Biochemist: The target is a nucleotidyltransferase from Thermococcus, possibly just one domain: MRDIIRKAIVETAEELGVEVKEIILFGSRARGDFRKDSDWDVLVVTKERIPRHVELELYKLVHRKLLFNGIKADILIISKDELEKVKDNKAYVYYYALKEGIKV

The starting binder is a nanobody: QLQLVESGGGLVQAGGSLRLSCTASGSAGDMGWFRQGPGKEREFVAVIRGIGGRTYYVDSVKGRFTISRDNAKNTLYLQMNSLKSEDTAVYYCAAADGFNPFFYDYWGKGTRVTVSS

Structure prediction before any mutation:
């Protein structure tokens, strides 16, 4: 399951010219308290900030690829530098994602 | 410029319920509820994604609060059940222009929720 997620993200990012630094699983799948029908919550850390339209396309293509494989997932996308700015700020979902996340 | 107007705040007894509403002047991407308690920093409460509808909650409200949206009415809701005194705060509606939950571009003025014991 994790290998399918990683492959979908890496392949799609390469097609779009996006360099991925890290892929982090968070949420119930990372904590181990998931139900069978629980979503997969995935944080994608890119090397550079990417344009909004590229971010949206990356989300849509990865989401579609995973859904065809029976994987219901949400993809959060943020650059490394932006993540560093907000990682300690409780006003952002990224704070909570990093506290429970596991590398994929 | 997207405008956000919150309503539904008030005084409620511990264990009670409130429903917050936030009406947007147009369509938005990701939306969320945030709160700032007395003497505290603003914190994340709940977010709903613009695509896919996935929701996220801070742990302290899981199972008690439910975020939802009605895109036809451009309205975001927060159903708040089993309220506790620590839920006392000004609650803010926020929206992103796109799908970047890192930058909420628009903020409401807030609605006050006071939970008495």
């Amino acid at each position: 399951m994790r290998d399918i997620i990683r492959k979908a993200i890496v392949e799609t990012a390469e097609e779009l010219g996006v360099e991925v630094k890290e892929i982090i699983l968070f949420g119930s799948r990372a904590r181990g308290d998931f139900r069978k029908d629980s979503d997969w919550d995935v944080l994608v850390v890119t090397k550079e900030r990417i344009p909004r339209h590229v971010e949206l396309e990356l989300y849509k293509l990865v989401h579609r690829k995973l859904l065809f494989n029976g994987i219901k997932a949400d993809i959060l996308i943020i650059s490394k530098d932006e993540l560093e700015k907000v990682k300690d700020n409780k006003a952002y979902v990224y704070y909570y994602a990093l506290k429970e996340g596991i590398k994929v | 410029q997207l405008q956000l107007v919150e309503s539904g705040g008030g005084l409620v007894q511990a264990g009670g319920s409130l429903r917050l509403s936030c009406t947007a002047s147009g369509s938005a991407g990701d939306m969320g509820w945030f709160r700032q308690g007395p003497g505290k920093e603003r914190e994340f409460v709940a977010v709903i994604r613009g695509i896919g509808g996935r929701t996220y909650y801070v742990d302290s409200v899981k199972g008690r609060f439910t975020i939802s949206r009605d895109n036809a009415k451009n309205t975001l809701y927060l159903q708040m059940n089993s309220l506790k005194s620590e839920d006392t705060a000004v609650y803010y509606c926020a929206a992103a222009d796109g799908f970047n939950p890192f930058f909420y571009d628009y903020w409401g003025k807030g609605t006050r929720v006071t939970v008495s014991s």

How does it sit?

Structural biologist: Every structure and outcome here is computed, and none is measured. Numbering runs sequentially along each chain, with no antibody scheme. Binder R49 forms a salt bridge with target D74, R54 pairs with target D39 and D41, and Y56 hydrogen-bonds to target D41 and D74. Beside this acidic patch, binder F44 makes a backbone hydrogen bond with target K90 and rests on A91, V93 and Y96. Binder F102 lies against target I78, E82, V86 and Y94. We'll call the best design so far the parent.

Biochemist: Does Y56H/F102S hold the target more firmly than the parent does?

Structural biologist: No, less firmly in the prediction. The design has no reliable pose. Both substitutions shrink aromatic side chains at the interface, so lost packing is plausible, but I can't separate their effects.

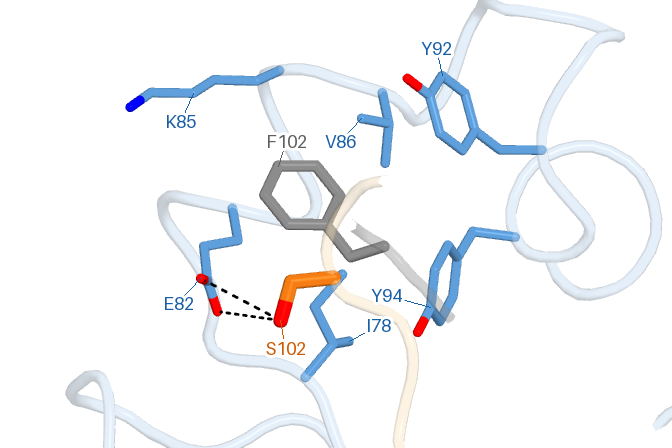
F102S near target I78, E82, V86 and Y94, with the old side chain gray, the new one orange and target residues blue. Throughout, dashed lines are the polar contacts of just the one model drawn; the discussion ignores those that don't recur across predictions.

Biochemist: Up, down or flat: binding after R49Y?

Structural biologist: Down, as predicted here. Arginine lies against target D74 and L76 and pairs with the aspartate's charge. Tyrosine's placement is uncertain, but a neutral ring cannot keep that salt bridge, which may explain the drop.

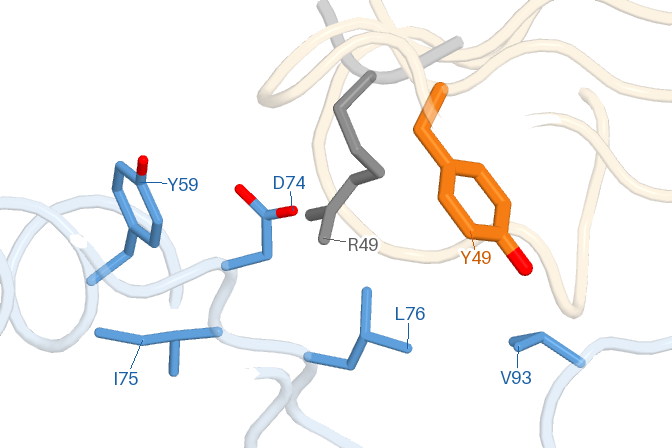
R49Y beside target Y59, D74 and L76.

Biochemist: Where does R54T stand relative to the parent?

Structural biologist: Behind it in predicted binding. No clear pose emerges, though threonine is probably too short to reach target D39, D41 and D74 as arginine does.

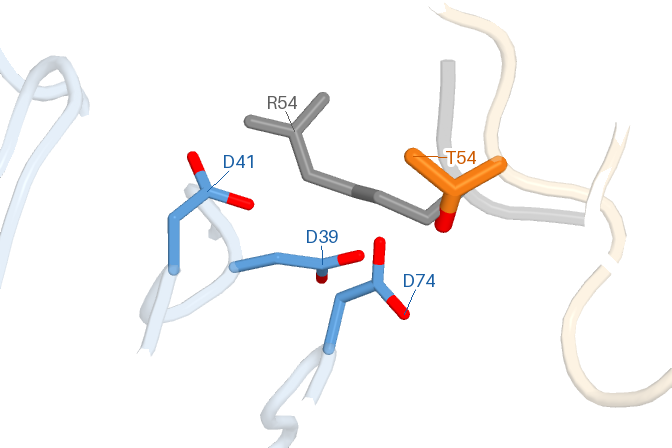
R54T with target D39, D41 and D74.

Biochemist: Is the target bound more firmly with R49L/F102D?

Structural biologist: No, the computed binding is weaker. The geometry is unresolved. Leucine cannot pair with target D74, and aspartate would bring negative charge to a largely hydrophobic site beside target E82. Either could hurt.

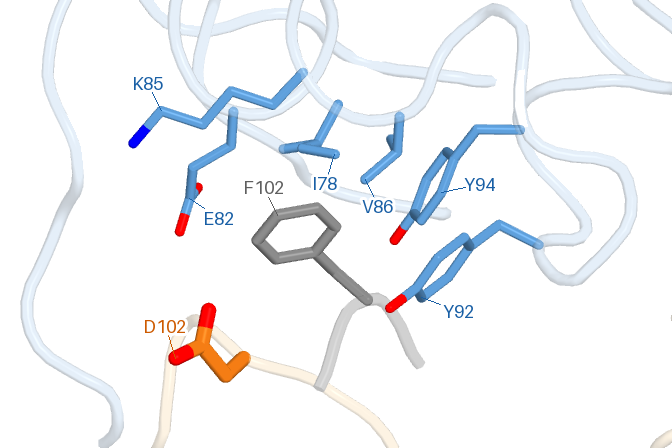
F102D laid onto the parent's pose, near target I78, E82, V86 and Y94.

Biochemist: Which way does binding go after R54G/F103V?

Structural biologist: Down, in the prediction. Glycine removes the side chain that meets the target's aspartates, while binder F103 only grazes target E82 and Y92 to begin with. With both changed and no dependable pose, the cause stays open.

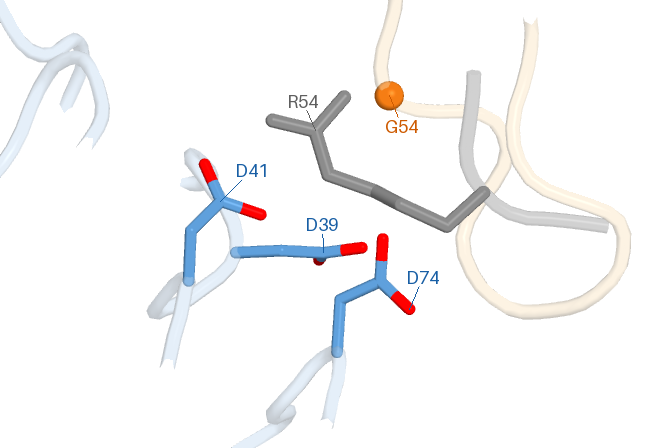
R54G near target D39, D41 and D74.

Biochemist: How does R54N/N100T compare with the parent?

Structural biologist: Its expected binding falls behind. Asparagine can donate hydrogen bonds but lacks arginine's reach toward the acidic patch, and binder N100 only brushes target E82 in the parent. The new contacts are too uncertain to settle which matters.

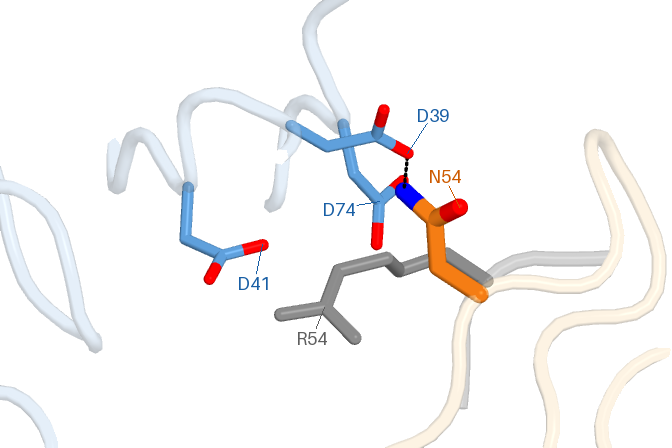
R54N alongside target D39, D41 and D74.

Biochemist: Does Y56D give a firmer hold?

Structural biologist: No, a looser one is predicted. Tyrosine sits against target F26 and V93 and hydrogen-bonds to D41 and D74. The design can't be placed reliably, but aspartate would give up the ring and probably repel those carboxylates.

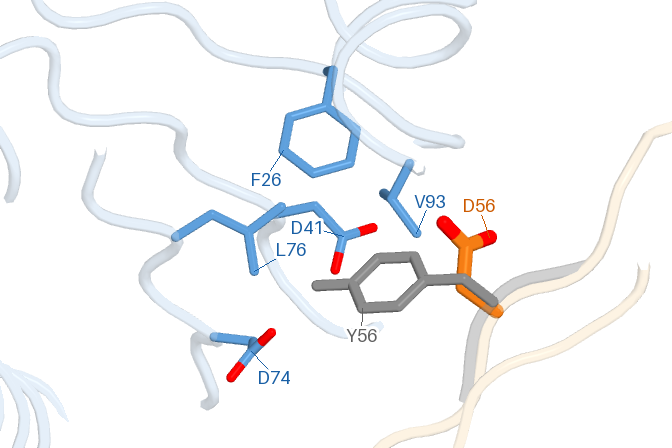
Y56D laid onto the parent's pose, among target F26, D41, D74 and V93.

Biochemist: Up, down or flat after R49K/F99L?

Structural biologist: Predicted binding is down. Lysine keeps the charge but lacks arginine's flat, forked tip for engaging target D74, and leucine replaces a ring resting on target L56. There is no trustworthy pose to tell those possible costs apart.

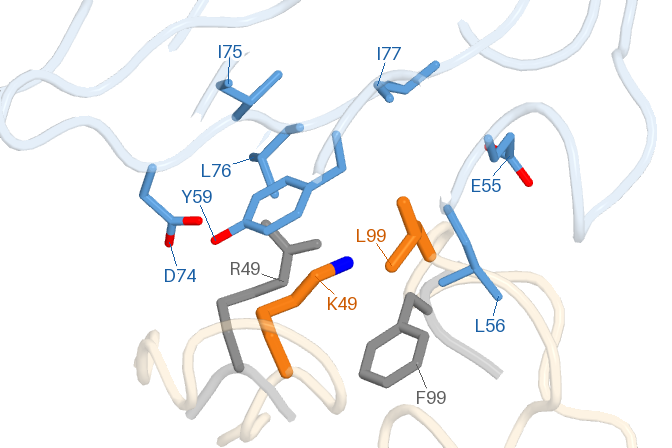
R49K/F99L with target L56, Y59, D74 and L76.

Biochemist: Where does R54Y stand?

Structural biologist: Ahead in predicted binding, so it becomes the parent. The salt bridges to target D39 and D41 go, but tyrosine still touches D39 and D74 and extends over target H63, K72 and A73, hydrogen-bonding to H63 and the A73 backbone. Binder Y56 also gains packing against target D74. A broad fit with hydrogen bonds seems worth more here than charge.

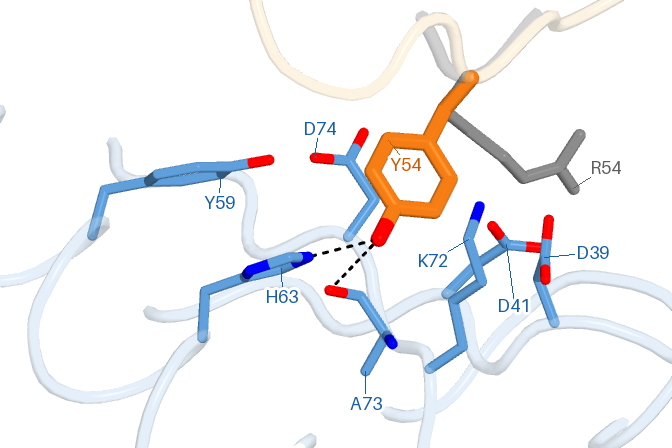
R54Y amid target D39, H63, K72, A73 and D74.

Biochemist: Does F102Y bind more firmly than this new parent?

Structural biologist: No, less firmly, as modelled. In this parent, binder F102 lies on target L76, V93 and Y94. Tyrosine trades L76 for target Y92 and gains no hydrogen bond, so its hydroxyl may disturb a hydrophobic fit without compensation.

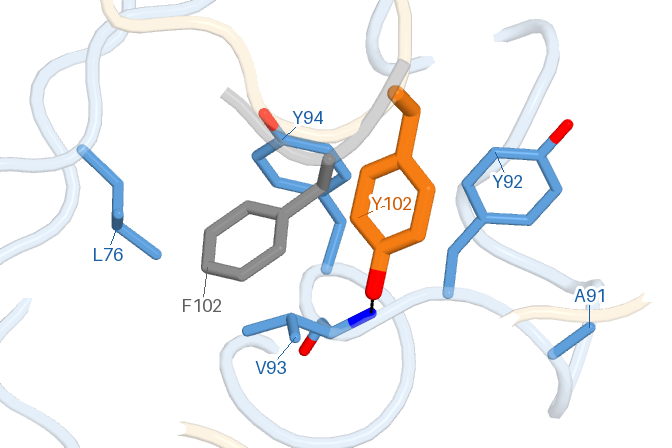
F102Y beside target L76, Y92, V93 and Y94.

Biochemist: Does binding rise, fall or hold after Y54T/F99M?

Structural biologist: It is predicted to fall steeply. The design loses the tyrosine that bonds to target H63 and A73, along with the ring against target L56 and Y59. No convincing pose remains, and both losses may contribute.

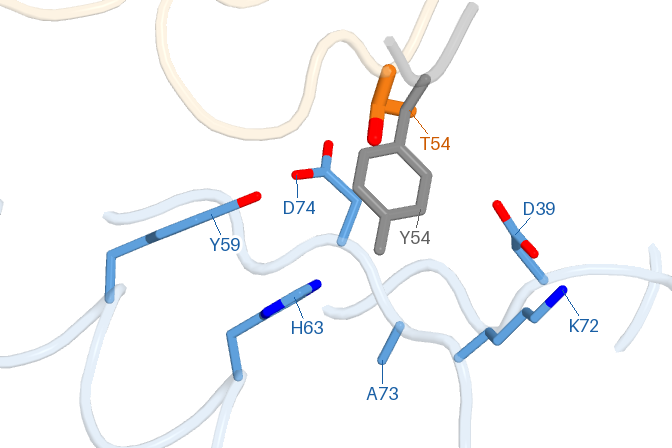
Y54T near target H63, K72, A73 and D74.

Biochemist: Where would you place V47Y/P101T?

Structural biologist: Far ahead in computed binding, and both substitutions carry forward. Binder V47 hardly reaches target V93, whereas tyrosine covers L76 and V93 and hydrogen-bonds to target D74. Position 101 loses a backbone hydrogen bond to target Y94 and only skims R52. Binder Y56 switches its hydrogen bonding from target D41 and D74 to E100, and binder D59 pairs with target R31, though it also nears the like-charged D33. Filling space at 47 is an attractive explanation, but neither substitution appears alone.

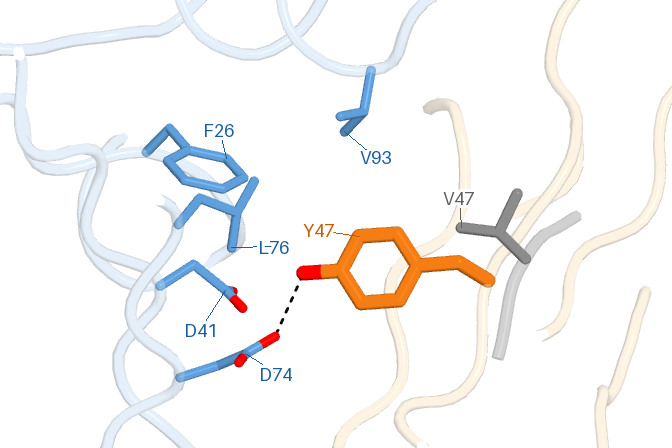
V47Y with target D74, L76 and V93.

Biochemist: Is the hold firmer with Y54R on this parent?

Structural biologist: No, it is predicted to be far weaker. Arginine recovers the salt bridge to target D39 but gives up H63, K72 and A73. That supports the idea that this site rewards tyrosine's fit over charge pairing.

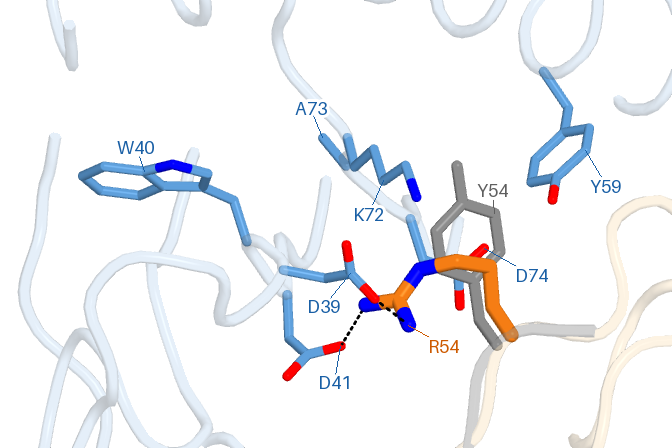
Y54R beside target D39, K72, A73 and D74.

Biochemist: Up, down or flat with T55H/Y56L?

Structural biologist: Far down, by prediction. Binder position 55 only brushes target D41 either way. Leucine at 56 keeps target F26 and touches D41, but loses V93, Y96 and the hydrogen bond to E100. The contacts point toward the missing tyrosine, though histidine could contribute.

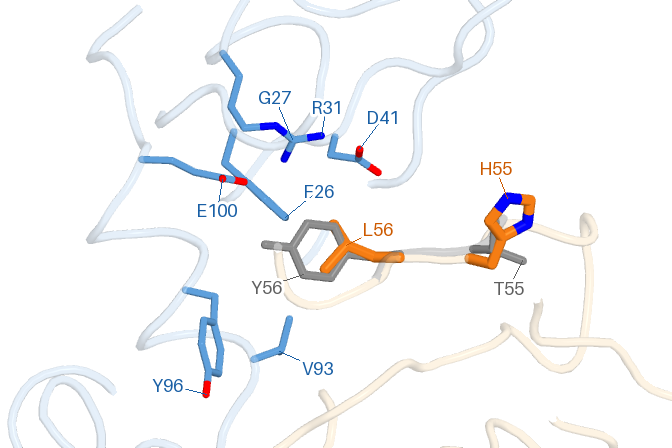
T55H/Y56L among target F26, D41, V93, Y96 and E100.

Biochemist: How does Y54R/F102Y stand against the parent?

Structural biologist: Far behind in expected binding. Arginine bonds to target D39 and H63 but leaves K72 and A73. The ring at 102 moves from target L76, V93 and Y94 to I78 and E82, bonding to the S79 backbone, and binder R49 loses packing against target D74. The new polar contacts apparently don't repay those losses.

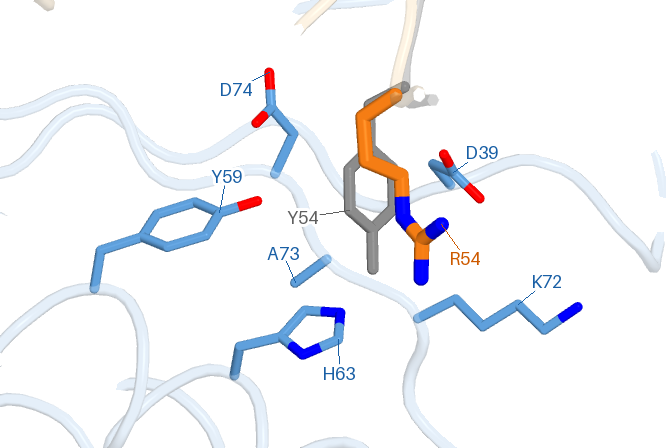
Y54R with target D39, H63, K72 and A73.

Biochemist: Does F99H/F103Y leave the target bound more firmly?

Structural biologist: Yes, more firmly in the prediction, making this the parent. Histidine keeps the contacts with target L56 and Y59. Binder F103 lies on target I78, V86, Y92 and Y94 beforehand, yet Y103 makes no lasting contact. Elsewhere, binder R49 gains target Y59, binder T101 hydrogen-bonds to target Y94, and binder F102 gains target V86. The substituted residues' own contacts don't explain the improvement, which may come from neighbours settling differently.

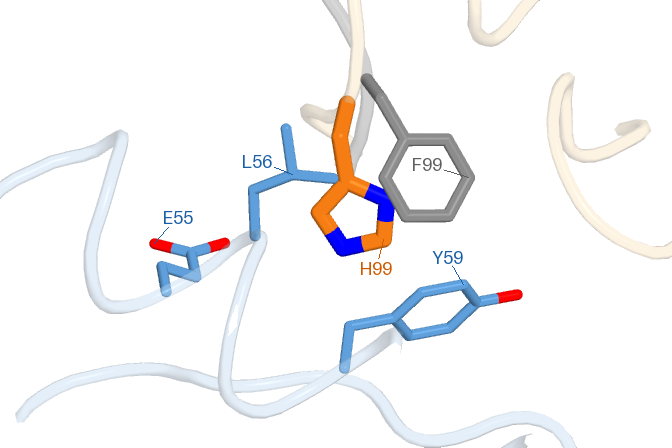
F99H beside target E55, L56 and Y59.

Biochemist: Which way does binding move after R49S/T101L?

Structural biologist: Sharply down, as computed. The pose is uncertain, but serine cannot reproduce arginine's salt bridge to target D74 and is unlikely to reach the I75 backbone. Leucine has no hydroxyl to offer target Y94. Either loss could matter.

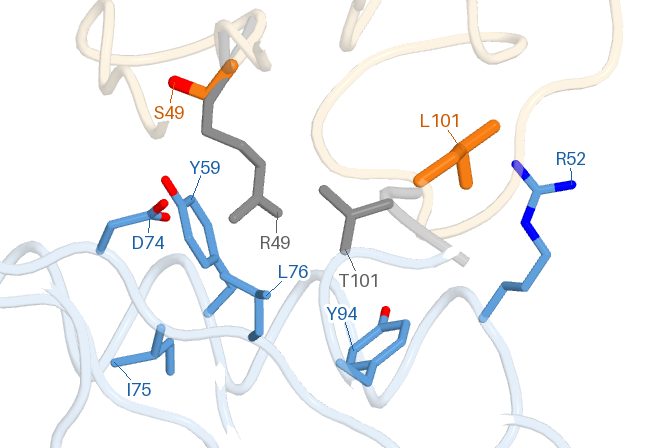
R49S/T101L laid onto the parent's pose, near target Y59, D74, I75 and Y94.

Biochemist: Which design is best overall?

Structural biologist: The one carrying V47Y/R54Y/F99H/P101T/F103Y, with a confidently modelled interface and predicted binding far ahead of the start: QLQLVESGGGLVQAGGSLRLSCTASGSAGDMGWFRQGPGKEREFVAYIRGIGGYTYYVDSVKGRFTISRDNAKNTLYLQMNSLKSEDTAVYYCAAADGHNTFYYDYWGKGTRVTVSS

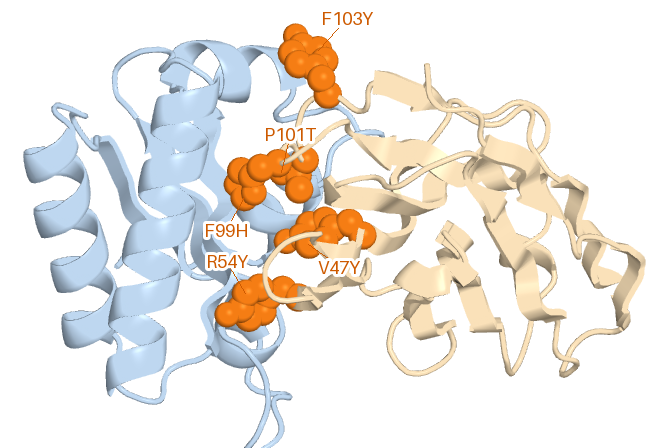
The final complex, with the target pale blue, the binder pale orange and side chains that differ from the start as orange spheres.

Biochemist: So what does this target want from a binder?

Structural biologist: Around its acidic patch, the predictions favor a well-placed arginine among tyrosines that both pack and hydrogen-bond. Binder R49 engages target D74 and the I75 backbone, Y47 spans target D74, L76 and V93, Y54 bonds to target H63 and A73, and Y56 covers target F26, V93 and Y96 while reaching E100.

They also favor phenylalanine at binder 102, against target I78, V86, Y92 and Y94. Binder F44 keeps its contacts around target K90, although no substitution probes it. Binder Y47, H99, T101 and Y103 arrive in pairs, so their individual worth is unknown.

The predictions argue against replacing binder R49, using short side chains at 54, putting a smaller or acidic residue at 56, or adding a hydroxyl at 102. Nearby aspartates don't always call for positive charge: at 54, tyrosine is favored over arginine.